The site on this target, a 4'-phosphopantetheinyl transferase superfamily protein from Cyclobacteriaceae, posed a problem of mixed chemistry. Aromatic and aliphatic side chains lay close to lysine, glutamate and exposed backbone, so a binder had to cover nonpolar surface without stranding polar groups. The binder was a nanobody (VHH) of 120 residues, numbered sequentially along the chain rather than by an antibody scheme.

Target sequence: MKSFIGTDIESIERFQRLWTKKPHLLEKLFFSSELEKAKSSNHSAKHLTGLWCAKEAVLKAFAPVLELEVTLIEITKNPKGYPEAIIHHSEISSINYHLSISISHTGEMATATALVQILR

Starting design: QVQLQESGGGLVQAGGSLRLSCAASGRTSDIFDVAWFRQTPGKEREFVAAIIFIKGRTLYADSVKGRLTISRGNAKNTVSLQMNVLKPDDTAVYYCAAPLRSNLFEYRYWGQGTQVTVSS

Folding the sequences together gives this model.
Amino acid sequence: MKSFIGTDIESIERFQRLWTKKPHLLEKLFFSSELEKAKSSNHSAKHLTGLWCAKEAVLKAFAPVLELEVTLIEITKNPKGYPEAIIHHSEISSINYHLSISISHTGEMATATALVQILR
Amino acid sequence: QVQLQESGGGLVQAGGSLRLSCAASGRTSDIFDVAWFRQTPGKEREFVAAIIFIKGRTLYADSVKGRLTISRGNAKNTVSLQMNVLKPDDTAVYYCAAPLRSNLFEYRYWGQGTQVTVSS
Repeated sequence: MKSFIGTDIESIERFQRLWTKKPHLLEKLFFSSELEKAKSSNHSAKHLTGLWCAKEAVLKAFAPVLELEVTLIEITKNPKGYPEAIIHHSEISSINYHLSISISHTGEMATATALVQILR
Repeated sequence: QVQLQESGGGLVQAGGSLRLSCAASGRTSDIFDVAWFRQTPGKEREFVAAIIFIKGRTLYADSVKGRLTISRGNAKNTVSLQMNVLKPDDTAVYYCAAPLRSNLFEYRYWGQGTQVTVSS
């Protein structure tokens, strides 16, 4: 079994400024499911920044195994409230893996960590 | 490196149609999306439409929704912008643009522009 880790950190305010100036970036970078959940959140900018960090973390964790694009990574939430991902890559089903994701925030920063475990 | 070239501009009567084309060459595998922008003298470039290749997703500015259609062209590495029911306010230089894969927040590559003029 091989394990790979990815992490990312981002300023909530800096990230919000990028898409405030370029509103099409939200639809470019996020899935509709992710945007709908952010709209229902009391802290949309905080939520979206956490999702972005999660996508980057997953991308980095998968890099030794499969080249991904950030927009192929859809962050979802399981019934217990933990983040998960759907990887929209044609070759993902040929890889036996387990993916763990954690997202955390302060008032100013969001961060995420992803662990990819390649199984037999 | 990516090079972009627009074509299809011209003079058209209000209510008429034009089809713009954007041909990409060079390292086209690095192109994540192609966007169209337009610019009138003395103003900043305005986002018009974008197509994101991986998902086939299309995005439109509110001012052009329902009148313009962005799609992949029939020729390899081309993008088309079908412009219908044109208005004098659509008069502008139209640019196609693409980002670097490493920075999806900025459009690094730009074409030379093609003039669209809509007479009343």

Every structure was modelled, and every verdict on binding was a prediction from the modelled interface, not a measurement. Each round edited the best design so far, called the reference. At the start, the nanobody's CDR1 and CDR2 gathered around target E27, K28 and E69, framework F47 lay against target H24, and CDR3 reached the target's nonpolar helical residues.

Round 1 introduced F105H and Y107I in CDR3, and their predicted effect was to weaken binding greatly. Binder F105 had rested against target F15, L18, L29 and W52, while Y107 only grazed target H24 and K28. The variant had no reliable placement on the target. Polar histidine plausibly suited that oily patch poorly, though the edits were not separated.

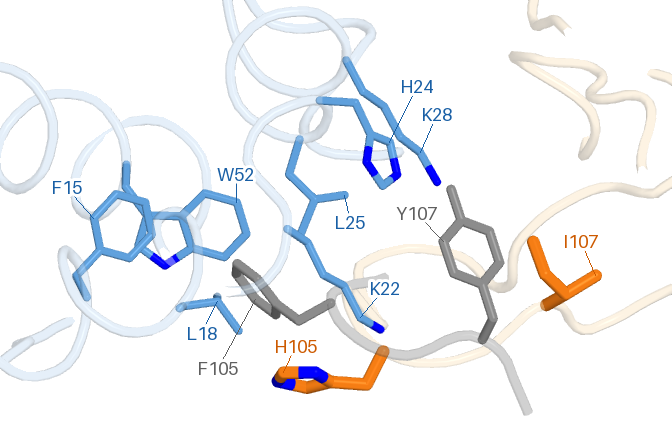
F105H and Y107I near target F15, L18, K28 and W52, with old side chains gray, new ones orange and target residues blue. Each close-up shows one of several predicted models, with close polar atoms joined by dashes; a bond that most other predictions lack is treated as absent in the text.

With F105T and Y107G in round 2, the binder was expected to bind far less tightly. Both aromatic rings were gone, and the model settled on no convincing arrangement. Threonine could hardly cover the same surface as phenylalanine, and glycine may also have loosened the loop.

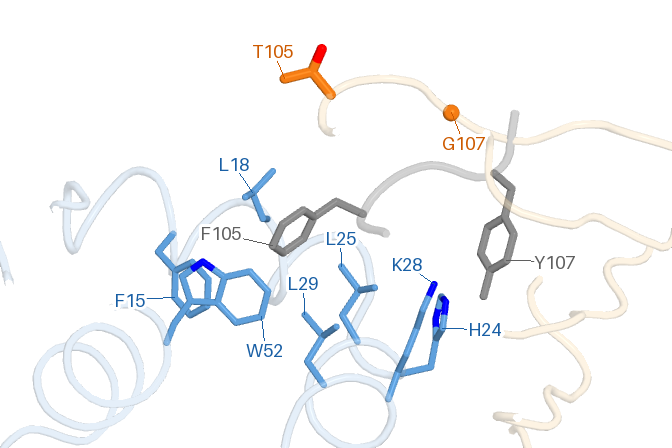
F105T and Y107G overlaid on the earlier pose, near target F15, L18, K28 and W52.

In round 3, the predicted effect of R57Y and L59H in CDR2 was much weaker binding. Binder R57 had hydrogen-bonded to the backbone of target E27 and F30, and L59 had leaned on target E27 and K28. No dependable complex emerged. Tyrosine lacks arginine's spread of hydrogen-bond donors, a possible cause that could not be disentangled from the loss of leucine.

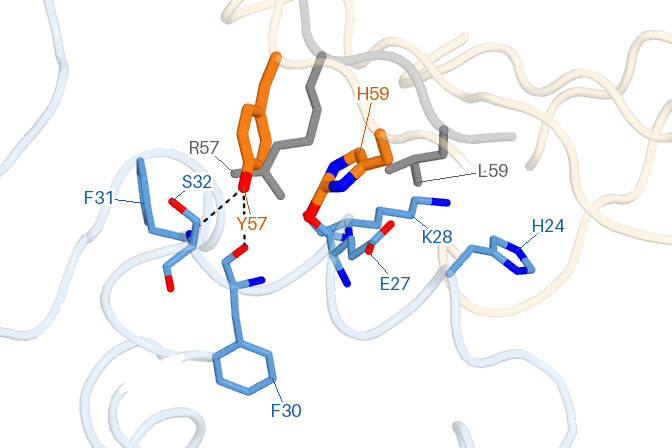
R57Y and L59H beside target E27, K28 and F30.

Round 4 paired R101Y with L104P in CDR3, and the reference was predicted to remain by far the better binder. Binder R101 had formed a salt bridge with target E69, while L104 touched target L29 and hydrogen-bonded through its backbone to K28. The variant's position was uncertain, and either the lost charge or the altered backbone might have been responsible.

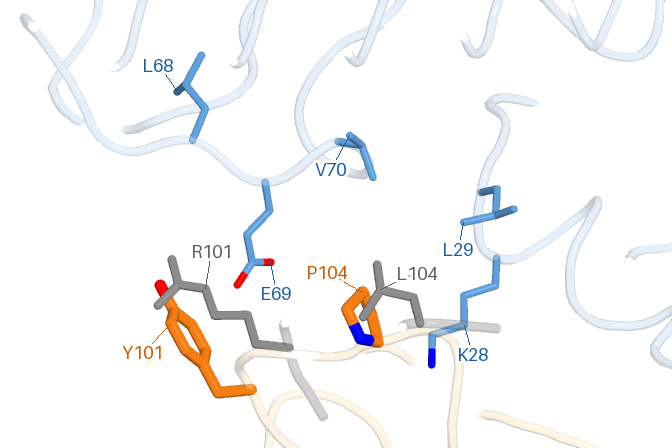
R101Y and L104P near target K28, L29 and E69.

R101L and E106L, in round 5, made the binder far inferior to the reference in predicted binding. Binder E106 had only brushed target K22, whereas leucine at 101 could not pair with the carboxylate of target E69. Without a credible bound structure, the missing salt bridge was only the more obvious suspect.

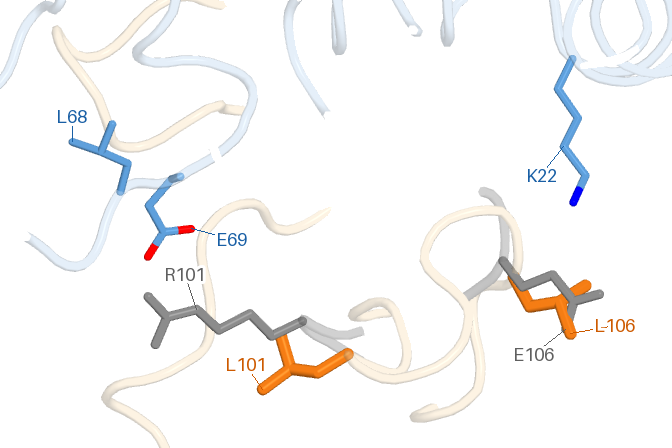
R101L and E106L overlaid on the earlier pose, near target K22 and E69.

In round 6, the F105A variant's affinity was estimated to be lower than that of the reference, and it could not be placed reliably. This edit isolated the ring. A methyl group presumably left most of the surface on target F15, L18, L29 and W52 uncovered.

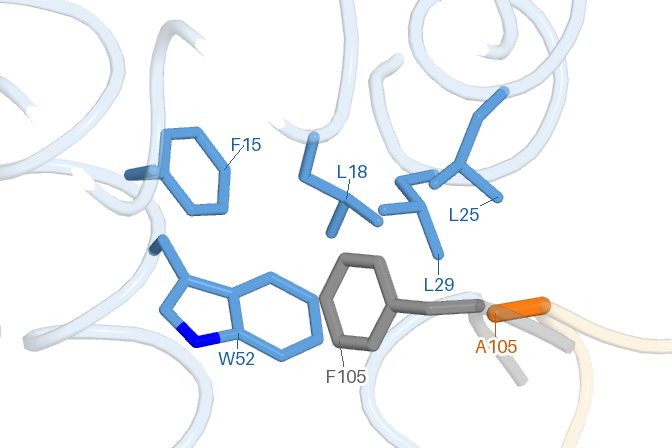
F105A facing target F15, L18, L29 and W52.

What R101I did in round 7, according to the prediction, was weaken binding sharply. Isoleucine offered neither the reach nor the charge to engage target E69, and no firm binding geometry was found. Changing this arginine alone was enough to incur the penalty.

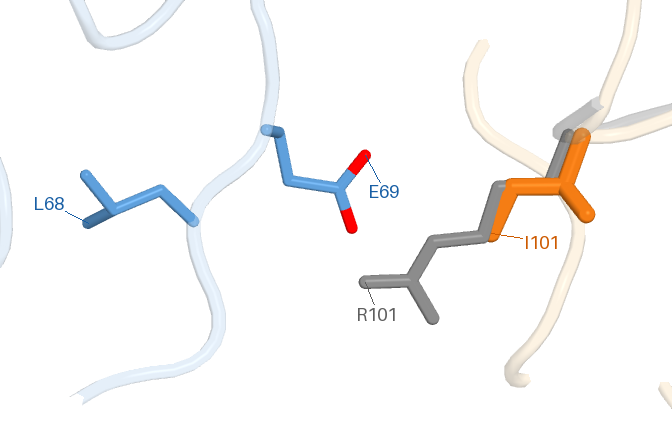
R101I overlaid on the earlier pose, beside target L68 and E69.

With F105Y in round 8, the binder was expected to bind less tightly. Tyrosine kept the ring and added only a hydroxyl, yet the pose became uncertain. Together with the earlier replacements, this suggested that the patch around target F15 and W52 called for a side chain both large and fully nonpolar.

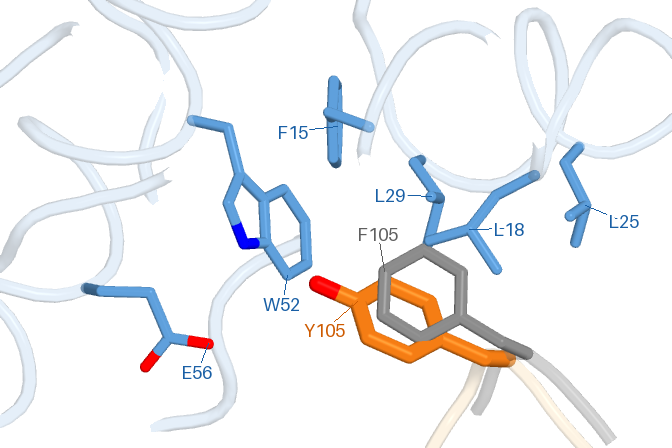
F105Y among target F15, L18, L29, W52 and E56.

The expected effect of R101Y alone, in round 9, was that binding got much weaker. Tyrosine can donate a hydrogen bond but is neutral, and the model again found no trustworthy complex. Leucine, isoleucine and tyrosine all pointed to a need for positive charge opposite target E69. This edit could also account for round 4, leaving the effect of L104P open.

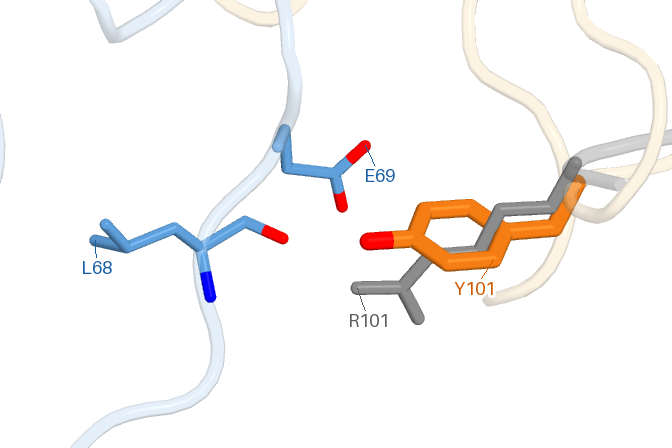
R101Y overlaid on the earlier pose, beside target L68 and E69.

Round 10 made F32L in CDR1, and the variant was predicted to outperform the reference as a binder. Phenylalanine had lain against target K28, E69 and T71, while leucine kept only the E69 contact. The contacts did not explain the gain, although a smaller side chain may have fitted these polar surroundings more easily. F32L was carried into the new reference.

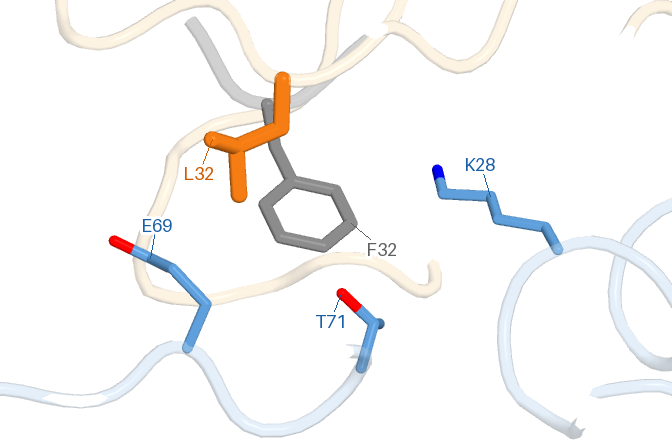
F32L near target K28, E69 and T71.

In round 11, D33W in CDR1 and I52N in CDR2 left the binder, as modelled, far inferior to the reference. Both original residues had pressed against target K28, with D33 also forming a salt bridge to it. The variant had no well-defined pose. The pair removed the lysine's charge partner and a nonpolar neighbour together, so neither loss could be singled out.

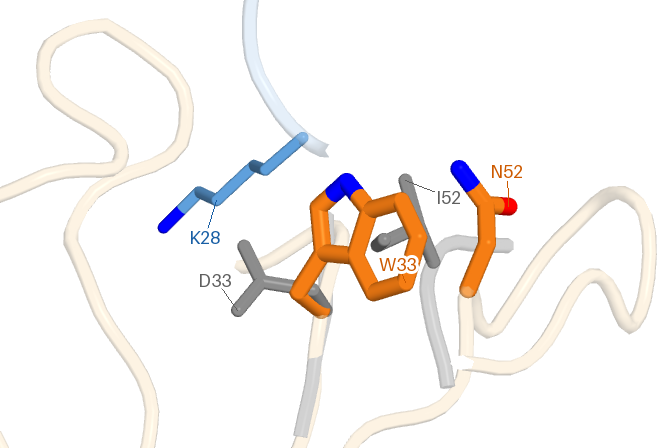
D33W and I52N overlaid on the earlier pose, around target K28.

Round 12 combined K55R and L59G in CDR2, and the variant's affinity was estimated to be lower than the reference's. Binder K55 had scarcely reached target F31 and T71, whereas arginine lay against F31 and hydrogen-bonded to the backbone of target E27, K28 and F30. Glycine at 59, however, gave up leucine's contact with target E27. That loss, or added backbone flexibility, may have outweighed the new bonds.

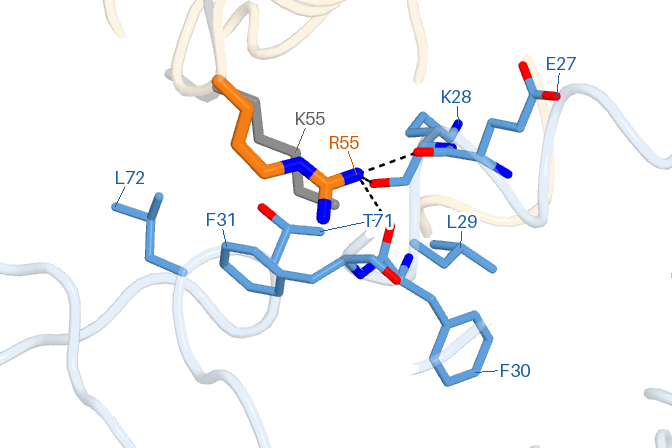
K55R beside target E27, K28, F30 and F31.

The predicted effect of L104M in round 13 was to weaken binding greatly. Leucine had packed against target L29 while its backbone bonded to target K28, and with methionine no secure placement remained. Nonpolar character alone evidently did not suffice; the longer, more flexible side chain may have held the loop less well.

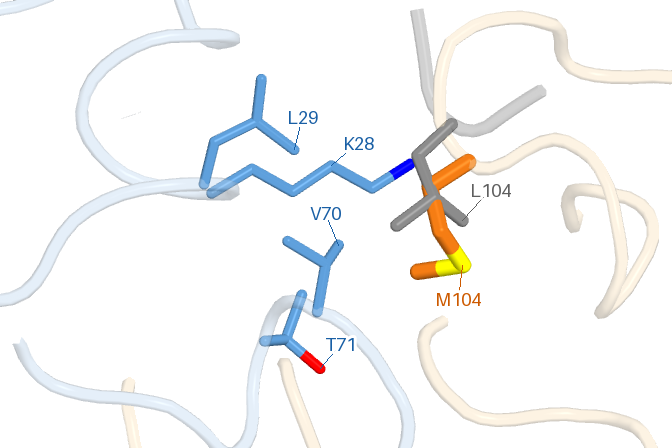
L104M near target K28, L29, V70 and T71.

With L59V and Y107K in round 14, the binder was expected to bind far less tightly. Valine shortened the side chain that met target E27, and lysine put a positive charge where tyrosine had skimmed target H24 and K28. Lost packing or repulsion from K28 could have contributed, but the model gave no dependable structure to tell them apart.

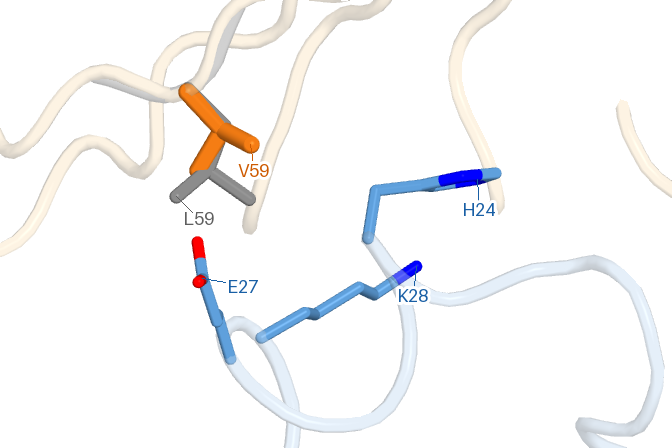
L59V overlaid on the earlier pose, near target H24, E27 and K28.

In round 15, the computed effect of K55R with S102R in CDR3 was much stronger binding. In place of lysine's glancing contacts, binder R55 hydrogen-bonded to the backbone of target K28 and F30 and packed against target T71 and L72. Neither serine nor arginine at 102 held a lasting target contact. The contacts pointed toward R55, this time with L59 intact, but an indirect contribution from R102 could not be excluded. Both edits entered the reference.

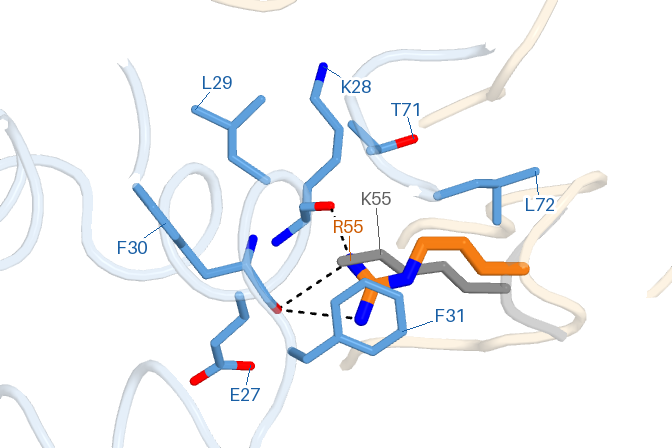
K55R near target K28, F30, T71 and L72.

Round 16 made R55W, and the reference was predicted to stay much the better binder. Tryptophan could not reproduce arginine's spread of bonds to the backbone of target K28 and F30, and the variant found no convincing pose. The space beside target T71 and L72 seemed to suit a long, flexible, basic side chain better than a rigid ring.

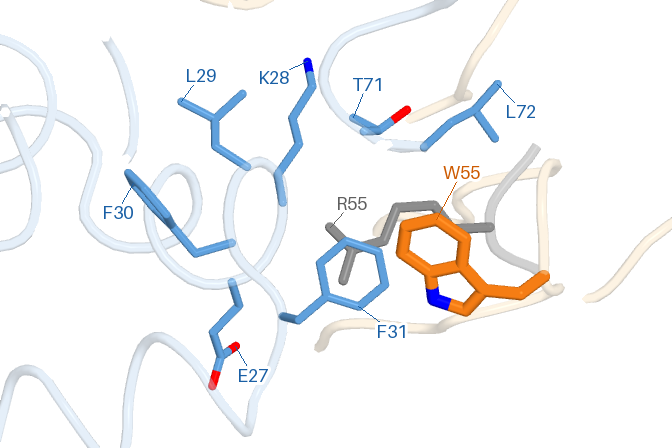
R55W near target K28, F30, T71 and L72.

I52P, in round 17, was predicted to make the binder far inferior to the reference. Proline lost isoleucine's packing on target K28, and binder R55 also lost its hydrogen bonds to the backbone of target K28 and F30. The effect thus spread beyond the edited residue, perhaps because proline reshaped CDR2.

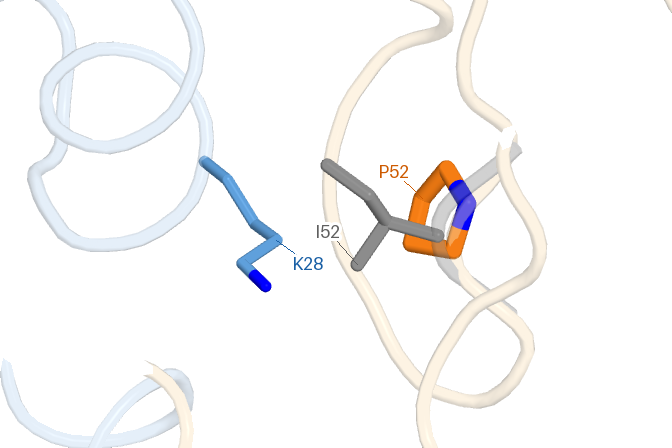
I52P beside target K28.

Round 18 combined P99A and L104P in CDR3, and the variant's affinity was estimated to be far higher than the reference's. Position 99 only grazed target K28, before and after. Binder P104 kept the backbone bond to target K28 and the packing on L29, and added contact with target W52. In CDR2, I52 now reached target T71, R55 reached target H88, and R57 bonded to the backbone of target K28, while R55 gave up its backbone bonds to K28 and F30. Removing one proline and adding another may have reseated the loop, but neither edit was tried alone. Both were kept.

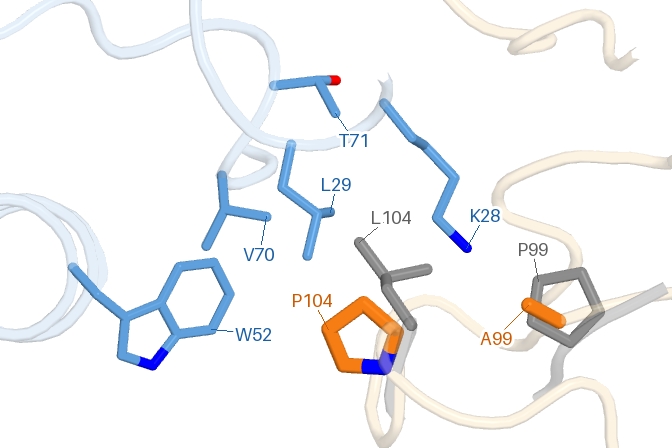
P99A and L104P near target K28, L29 and W52.

That variant was the best overall. It carried F32L, K55R, P99A, S102R and L104P, had a confidently modelled interface, and was predicted to bind far better than the starting design.

Final design: QVQLQESGGGLVQAGGSLRLSCAASGRTSDILDVAWFRQTPGKEREFVAAIIFIRGRTLYADSVKGRLTISRGNAKNTVSLQMNVLKPDDTAVYYCAAALRRNPFEYRYWGQGTQVTVSS

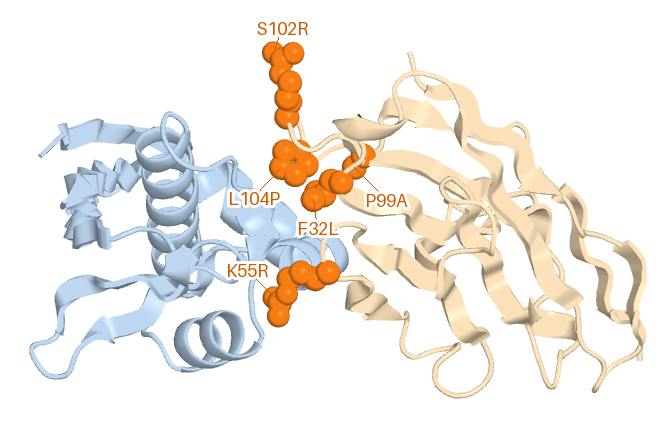
The whole final complex, with the target pale blue, the binder pale orange and side chains differing from the start as orange spheres.

The predictions favored a large, nonpolar ring at binder position 105, with F105 covering target F15, L18, L29 and W52 and touching R14, and a compact proline beside it at 104, in combination with A99. They favored opposite charges at the polar sites: binder R101 against target E69, and binder D33 against target K28. Target K28 was a hub, also met by the aliphatic binder residues I52 and L59 and by the backbone of P104. In CDR2, the preferred design used R57 to bond to the backbone of target E27 and K28, and R55 to lie along target L72 and H88. Leucine was favored over phenylalanine at binder position 32.

The predictions disfavored small or polar residues at 105, neutral ones at 101, methionine at 104, tryptophan at 55 and proline at 52. Replacements of binder D33, R57, L59, E106 and Y107 fared poorly too, but only in pairs, so the case for keeping each was less certain.